Q: How can a small protein grip a site where greasy side chains lie among charged ones, and backbone groups need hydrogen-bond partners? The target is a ketosteroid isomerase-like enzyme from Pseudomonadota.

Target: MSTPLTASDLAALFDAFNRHDIDAVMAPFAEDCVFYTVAGEAEHGTRIEGREAIARAFTGVWTAMPDVQWADHSHFLSEDGTRGVSQWTFRATNPDGTRIEVQGADLFRIADGRIVEKQALRKQRPSIPAR

Starting 72-residue minibinder: QKEKFKLASDKDLKEGLEYVRKYMEENGISSDDKEKEAELLKEYFKKRGFKGVGAYVDSEGNLILMKGSDAN

Backbone model:
Amino acid sequence: MSTPLTASDLAALFDAFNRHDIDAVMAPFAEDCVFYTVAGEAEHGTRIEGREAIARAFTGVWTAMPDVQWADHSHFLSEDGTRGVSQWTFRATNPDGTRIEVQGADLFRIADGRIVEKQALRKQRPSIPAR
Amino acid sequence: QKEKFKLASDKDLKEGLEYVRKYMEENGISSDDKEKEAELLKEYFKKRGFKGVGAYVDSEGNLILMKGSDAN
Repeated sequence: MSTPLTASDLAALFDAFNRHDIDAVMAPFAEDCVFYTVAGEAEHGTRIEGREAIARAFTGVWTAMPDVQWADHSHFLSEDGTRGVSQWTFRATNPDGTRIEVQGADLFRIADGRIVEKQALRKQRPSIPAR
Repeated sequence: QKEKFKLASDKDLKEGLEYVRKYMEENGISSDDKEKEAELLKEYFKKRGFKGVGAYVDSEGNLILMKGSDAN
């Protein structure tokens, strides 16, 4: 008995990411969710399991890059609603002052109206020199 | 803008991991103690002026070591 997750819910998720609002970000996530980051030693990047660890990963992005934004985000779902895609441009300043500006996407698995998997992908672009 | 932080490279993360694991071995700390490993990694990177390096243990007991920029 769950409300289907919609493209508008994915838009709200990224609005929450852009406000750096961890409670709003985590609200659509299932208790046993999995996050695959954009980088790591494995072919799938770094795998992080569980709401608490995933929330720490998300807040870690904001701590490292307080100006981070997922700009121009857009979203769609598969016909049966079990898959979702969010596309965006990641804009941020690294701790050393260099900048990131790169397109990317998240692939979602959705069950019972909640996100059970978020897989992040990002274009490979060299960092931009500090202003 | 008084304080600058270093940006950790993948090489920096690997070096930190190797250092901490060697330290644990030399001090009789179990290689299975992932919470202690994460704690030592946090200290390692902080002492060397890095910011935005995440080190913690997930719900399955896996050590997570990553740059904050990779956690989107």

A: It has to bury nonpolar surface without leaving polar groups stranded. All structures and binding effects here are computed rather than measured. Each trial alters the best binder so far, the working design.

Q: Tell me whether Asn72Val affects binding.

A: It isn't predicted to. The binder's last residue trades target Trp88 and Phe90 for Phe35, Phe58 and Val61, and loses its hydrogen bond to Lys118. New packing may offset the losses. Asparagine stays.

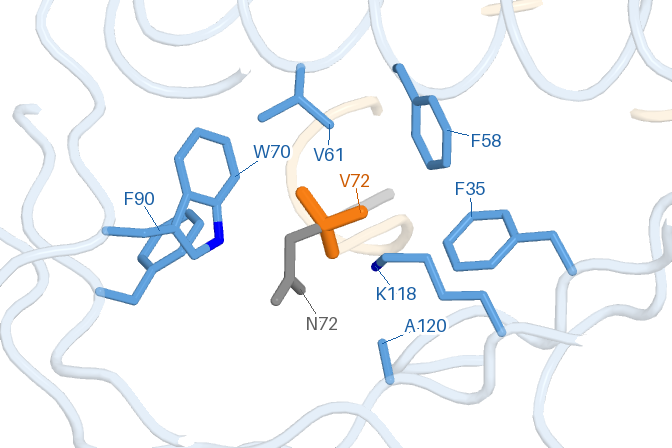
Asn72Val near target Phe35, Trp70 and Lys118, with the old side chain gray, the new orange and target residues blue. Each close-up shows one of several predicted models, with close polar atoms joined by dashes; the discussion ignores those that don't recur across predictions.

Q: Is Phe5Tyr with Leu7Ala harmful or helpful?

A: Neither, by prediction. In this binder loop, position 5 only grazes the target either way, while Ala7 keeps target Asp96 but loses Asn94. Neither substitution is kept.

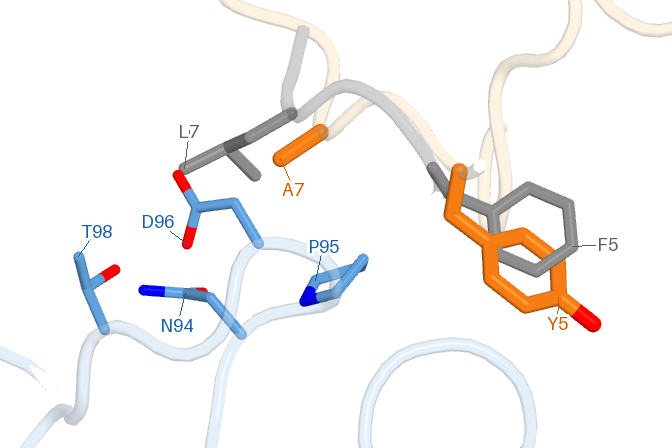
Phe5Tyr and Leu7Ala beside target Asn94, Pro95 and Asp96.

Q: What is the net effect of Ser69Tyr?

A: A large predicted loss. The loop serine rests against target Met65, its backbone hydrogen-bonded to Arg122. The variant cannot be placed reliably, perhaps because the ring lacks room.

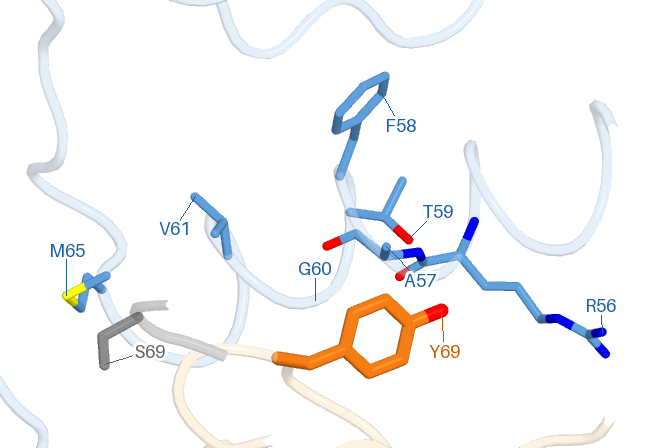
Ser69Tyr, overlaid on the earlier pose, near target Gly60, Val61 and Met65.

Q: Does the Ala71Phe variant bind more tightly than the working design?

A: No, it is expected to bind far less tightly. The loop alanine touches target Ala57. With phenylalanine no dependable arrangement emerges, so crowding is only a guess.

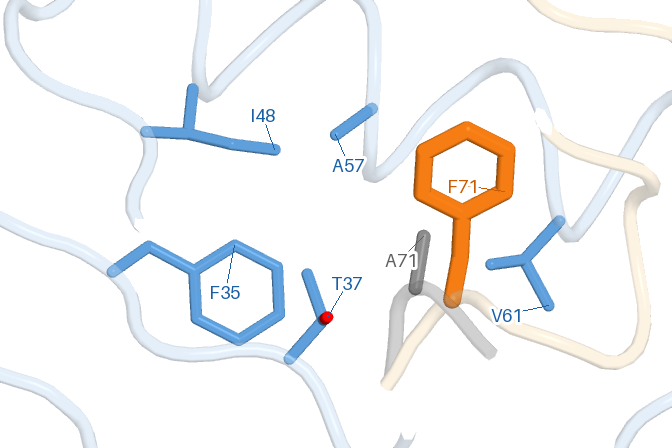
Ala71Phe among target Phe35, Ile48 and Ala57.

Q: Verdict on Tyr56Glu with Ser59Phe?

A: Very detrimental, as modelled. Tyr56, on the binder's first strand, lies against target helix residues Ala53, Arg56 and Ala57, while loop residue Ser59 hydrogen-bonds to target Glu49's backbone. The variant's placement is uncertain, and neither substitution can be singled out.

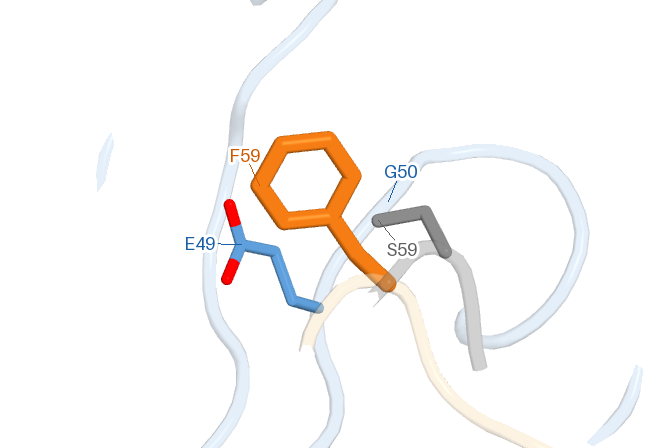
Ser59Phe, overlaid on the earlier pose, beside target Glu49 and Gly50.

Q: True or false: Ser59Lys loosens binding.

A: False; predicted binding is roughly equal. Lysine keeps the backbone pairing with target Glu49, replacing serine's side-chain hydrogen bond with a salt bridge to Asp32 and contact with Gly50. The backbone may matter most here. Serine stays.

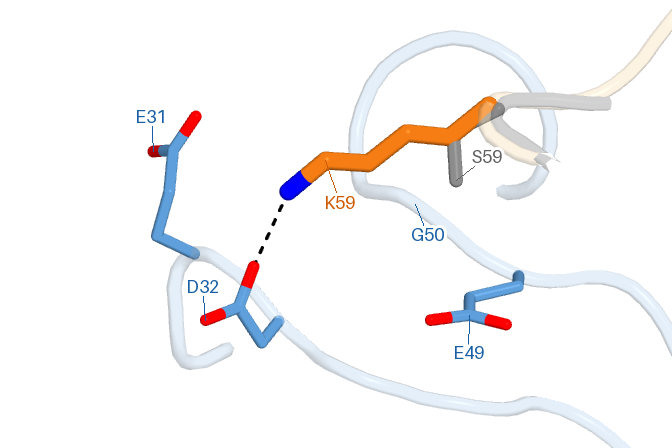
Ser59Lys near target Asp32, Glu49 and Gly50.

Q: Tell me whether Tyr56Phe affects binding.

A: It seems to: predicted binding improves. The ring keeps its helix contacts and adds target Ile48, while binder Asn72 settles against target Arg122. Shedding the hydroxyl plausibly suits this largely nonpolar patch. This becomes the working design.

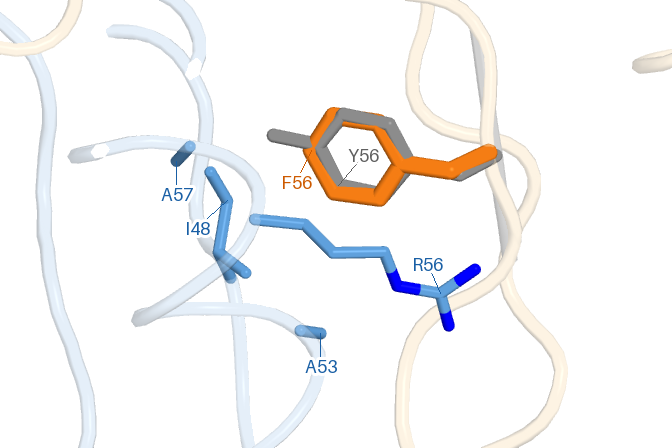
Tyr56Phe against target Ile48, Ala53, Arg56 and Ala57.

Q: Is Ser59Glu with Ser69Glu harmful or helpful?

A: Harmful, the prediction suggests. Both loop positions retain their backbone hydrogen bonds, to target Glu49 and Arg122 respectively. Serine's side-chain bond at 59 goes, but lysine loses that harmlessly. Negative charge near target Glu49 or against Met65 might be the cost.

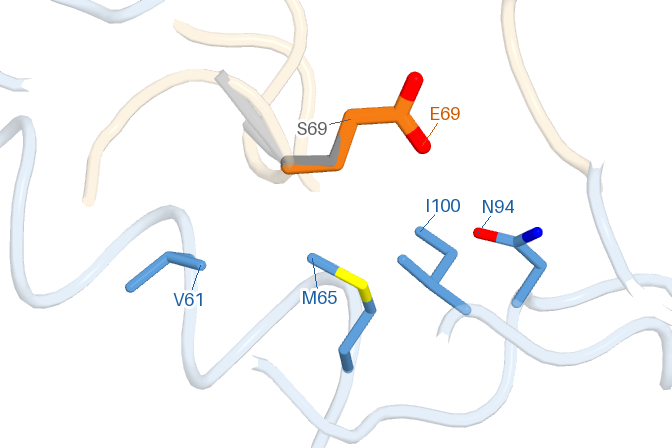
Ser69Glu near target Val61, Met65 and Ile100.

Q: What is the net effect of Gly68Ala?

A: A predicted gain, and it is carried forward. Either loop residue only brushes target Gly60, Val61 and Ala64, so direct contacts don't explain it. Alanine may steady the binder's tail, where Ala71 gains target Phe35 and Asn72 exchanges Trp70 for Val38 and Trp88.

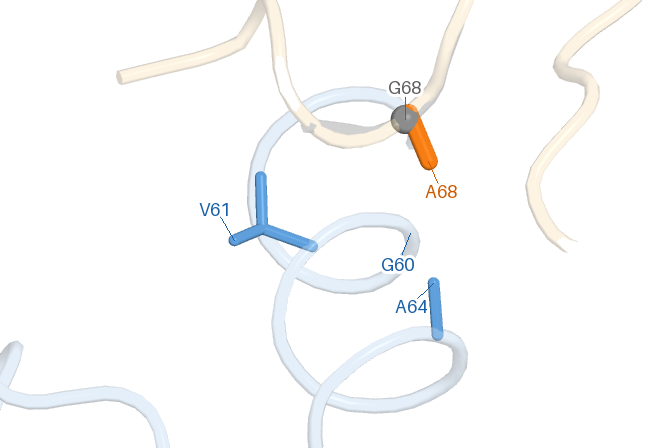
Gly68Ala beside target Gly60, Val61 and Ala64.

Q: Does the Gly52Ile variant bind more tightly?

A: No, far less tightly, by prediction. This loop glycine scarcely meets target Ala64, and the variant has no trustworthy placement. The loop may need glycine's small size or backbone freedom.

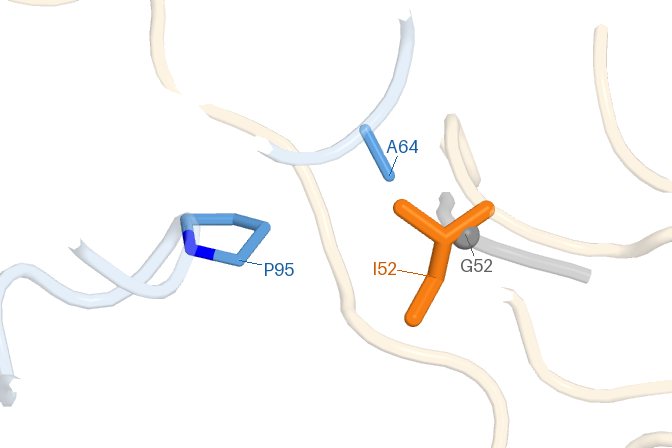
Gly52Ile near target Ala64 and Pro95.

Q: Verdict on Phe56Ile?

A: Neutral, as computed. Isoleucine holds the target helix but releases Ile48, which binder Met66 picks up. Nonpolar character seems more important than aromaticity. Phenylalanine stays.

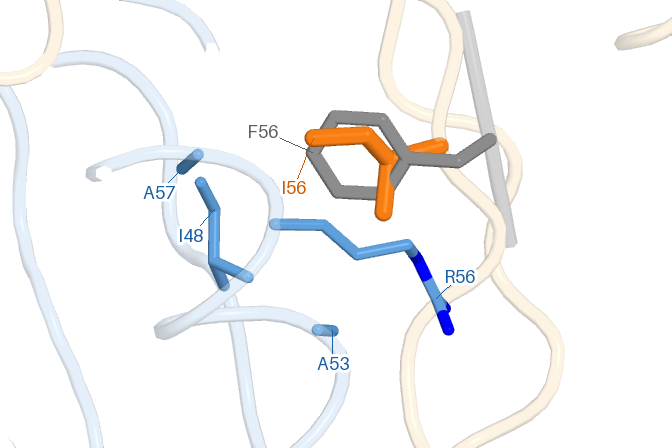
Phe56Ile with target Ile48, Ala53, Arg56 and Ala57.

Q: True or false: Asp58Met with Ala71Met loosens binding.

A: True, predicted binding is much weaker. On the binder's first strand, Met58 reaches target Ile48 and Ala53 but forfeits aspartate's hydrogen bond to the Glu49 backbone, and binder Ser59 loses its pairing there too. Met71 keeps target Ala57 but loses Phe35. Either substitution could be responsible.

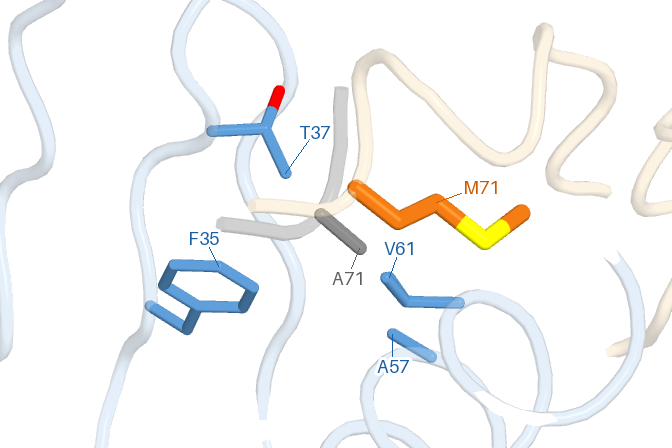
Ala71Met among target Phe35, Thr37, Ala57 and Val61.

Q: Tell me whether Ala71Phe affects binding in the present working design.

A: It seems to: modelled binding weakens. In this trial the ring can be placed, touching target Ile48 and Ala57 but giving up alanine's contact with Phe35. Both phenylalanine trials suggest that a small residue fits better.

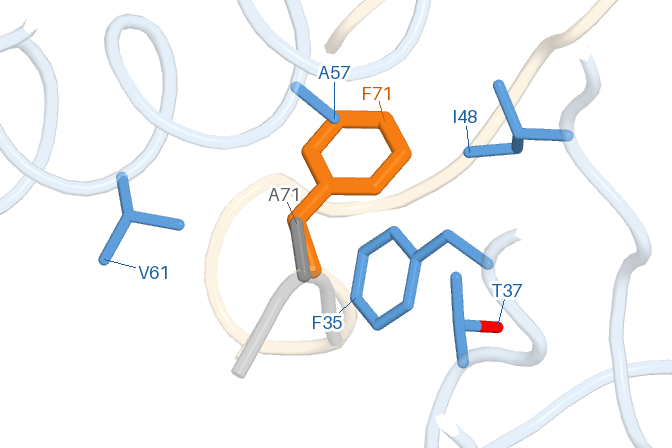
Ala71Phe near target Phe35, Ile48 and Ala57.

Q: Is Val57Asp with Asp70Leu harmful or helpful?

A: Very harmful, by prediction. In the working design, the backbones of strand residue Val57 and tail residue Asp70 hydrogen-bond to target Arg56 and Val38 respectively. The variant yields no reliable complex, leaving the cause unresolved.

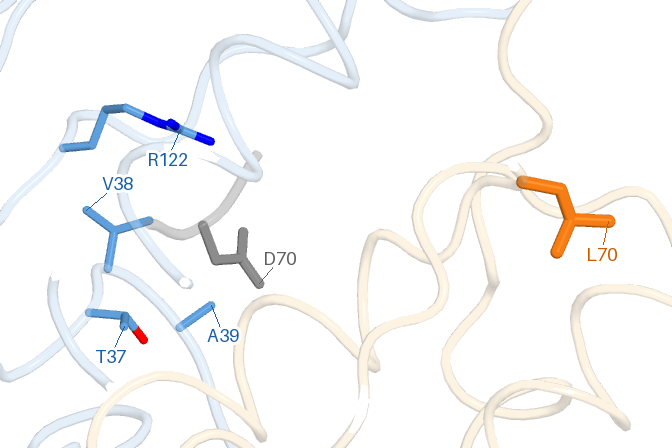
Asp70Leu, overlaid on the earlier pose, near target Val38, Ala39 and Arg122.

Q: What is the net effect of Phe5Tyr with Glu60Met?

A: None is predicted. Met60, in a binder loop, still touches target Glu49 and removes a like-charge pairing, with no evident benefit. Tyr5 only skims target Pro95, where phenylalanine packs. Neither is kept.

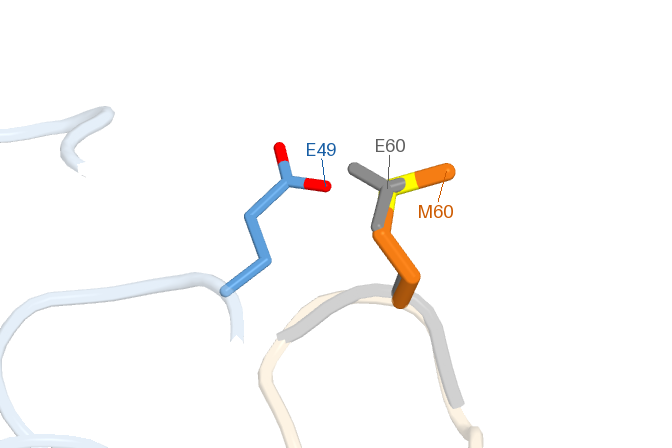
Glu60Met beside target Glu49.

Q: Does the variant with Gly54Met and Lys67Arg bind more tightly?

A: Yes, it is expected to, and both join the working design. Met54 gives the first strand new packing against target Ala57 and Gly60, while position 67, on the second strand, makes no lasting contact either way. Binder Asp70 and Ala71 lose some packing but gain backbone bonds to target Ala39 and Val38 respectively. Methionine may fill a gap, but this trial cannot divide the credit.

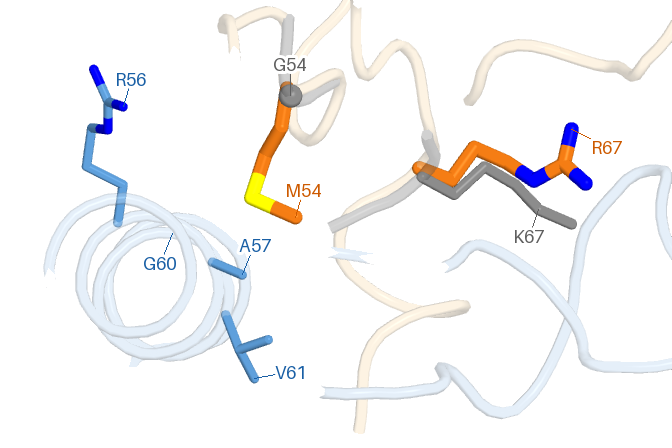
Gly54Met and Lys67Arg with target Arg56, Ala57, Gly60 and Val61.

Q: Verdict on Leu7Phe with Val57Ile?

A: Detrimental, as modelled. Binder Phe7 loses target Pro95, Ile57 loses the backbone bond to target Arg56, and the tail's newly gained backbone bonds disappear. Extra bulk at either position may shift the binder.

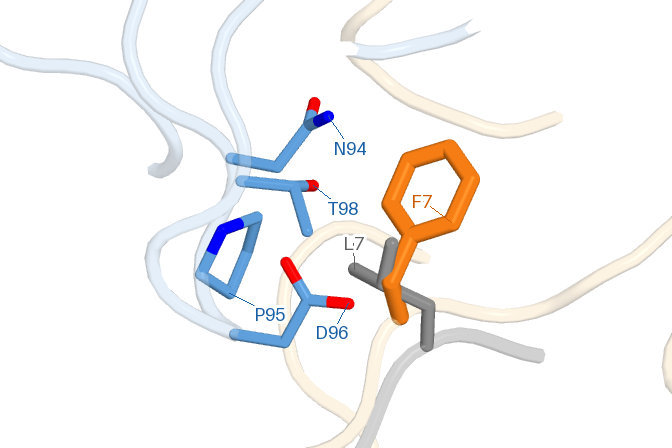
Leu7Phe beside target Asn94, Pro95 and Asp96.

Q: True or false: Phe56Arg with Val57Tyr loosens binding.

A: True, and the predicted loss is large. The new arginine keeps target Ile48 but leaves the helix, and the tyrosine finds no consistent partner. Binder Asp58 and Ser59 also lose hydrogen bonds to target Glu49. Charge on a nonpolar patch could contribute, though the effects are not separated.

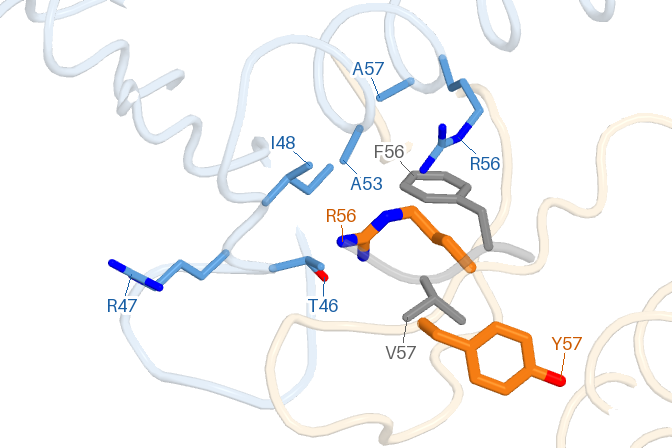
Phe56Arg and Val57Tyr near target Ile48, Ala53, Arg56 and Ala57.

Q: Which design ranks best overall?

A: The one carrying Gly54Met, Tyr56Phe, Lys67Arg and Gly68Ala. It is predicted to bind far better than the start, with a confidently modelled interface.

Its sequence: QKEKFKLASDKDLKEGLEYVRKYMEENGISSDDKEKEAELLKEYFKKRGFKGVMAFVDSEGNLILMRASDAN

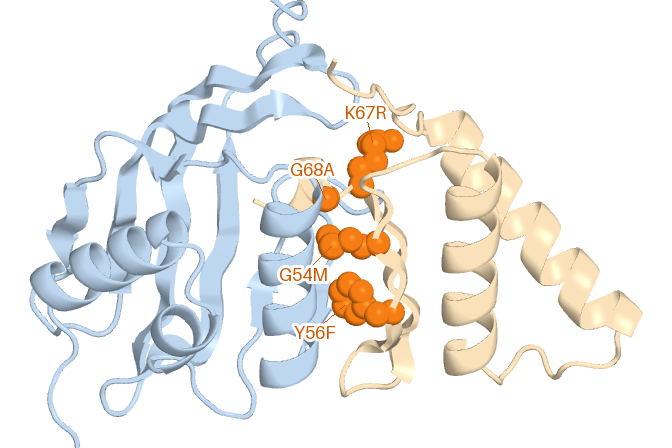
The final complex, with the target pale blue, the binder pale orange and side chains that differ from the start as orange spheres.

Q: So what does this target want from a binder?

A: The predictions favor a nonpolar side chain, phenylalanine or isoleucine, at binder position 56 against the target helix, and alanine over glycine at 68. Met54 and Arg67 are favored as a pair, with only the methionine in steady contact.

Hydrogen bonds frame that packing. Binder Asp58 and Ser59 engage the backbone of target Glu49, and the binder's tail pairs with target Val38 and Ala39. Position 59 tolerates lysine, and 72 tolerates valine.

The predictions disfavor bulky replacements for binder Gly52, Ser69 and Ala71. Charge at 56, glutamates at 59 and 69, and replacing Val57, Asp58 or Asp70 also look risky, though that evidence comes only from paired substitutions.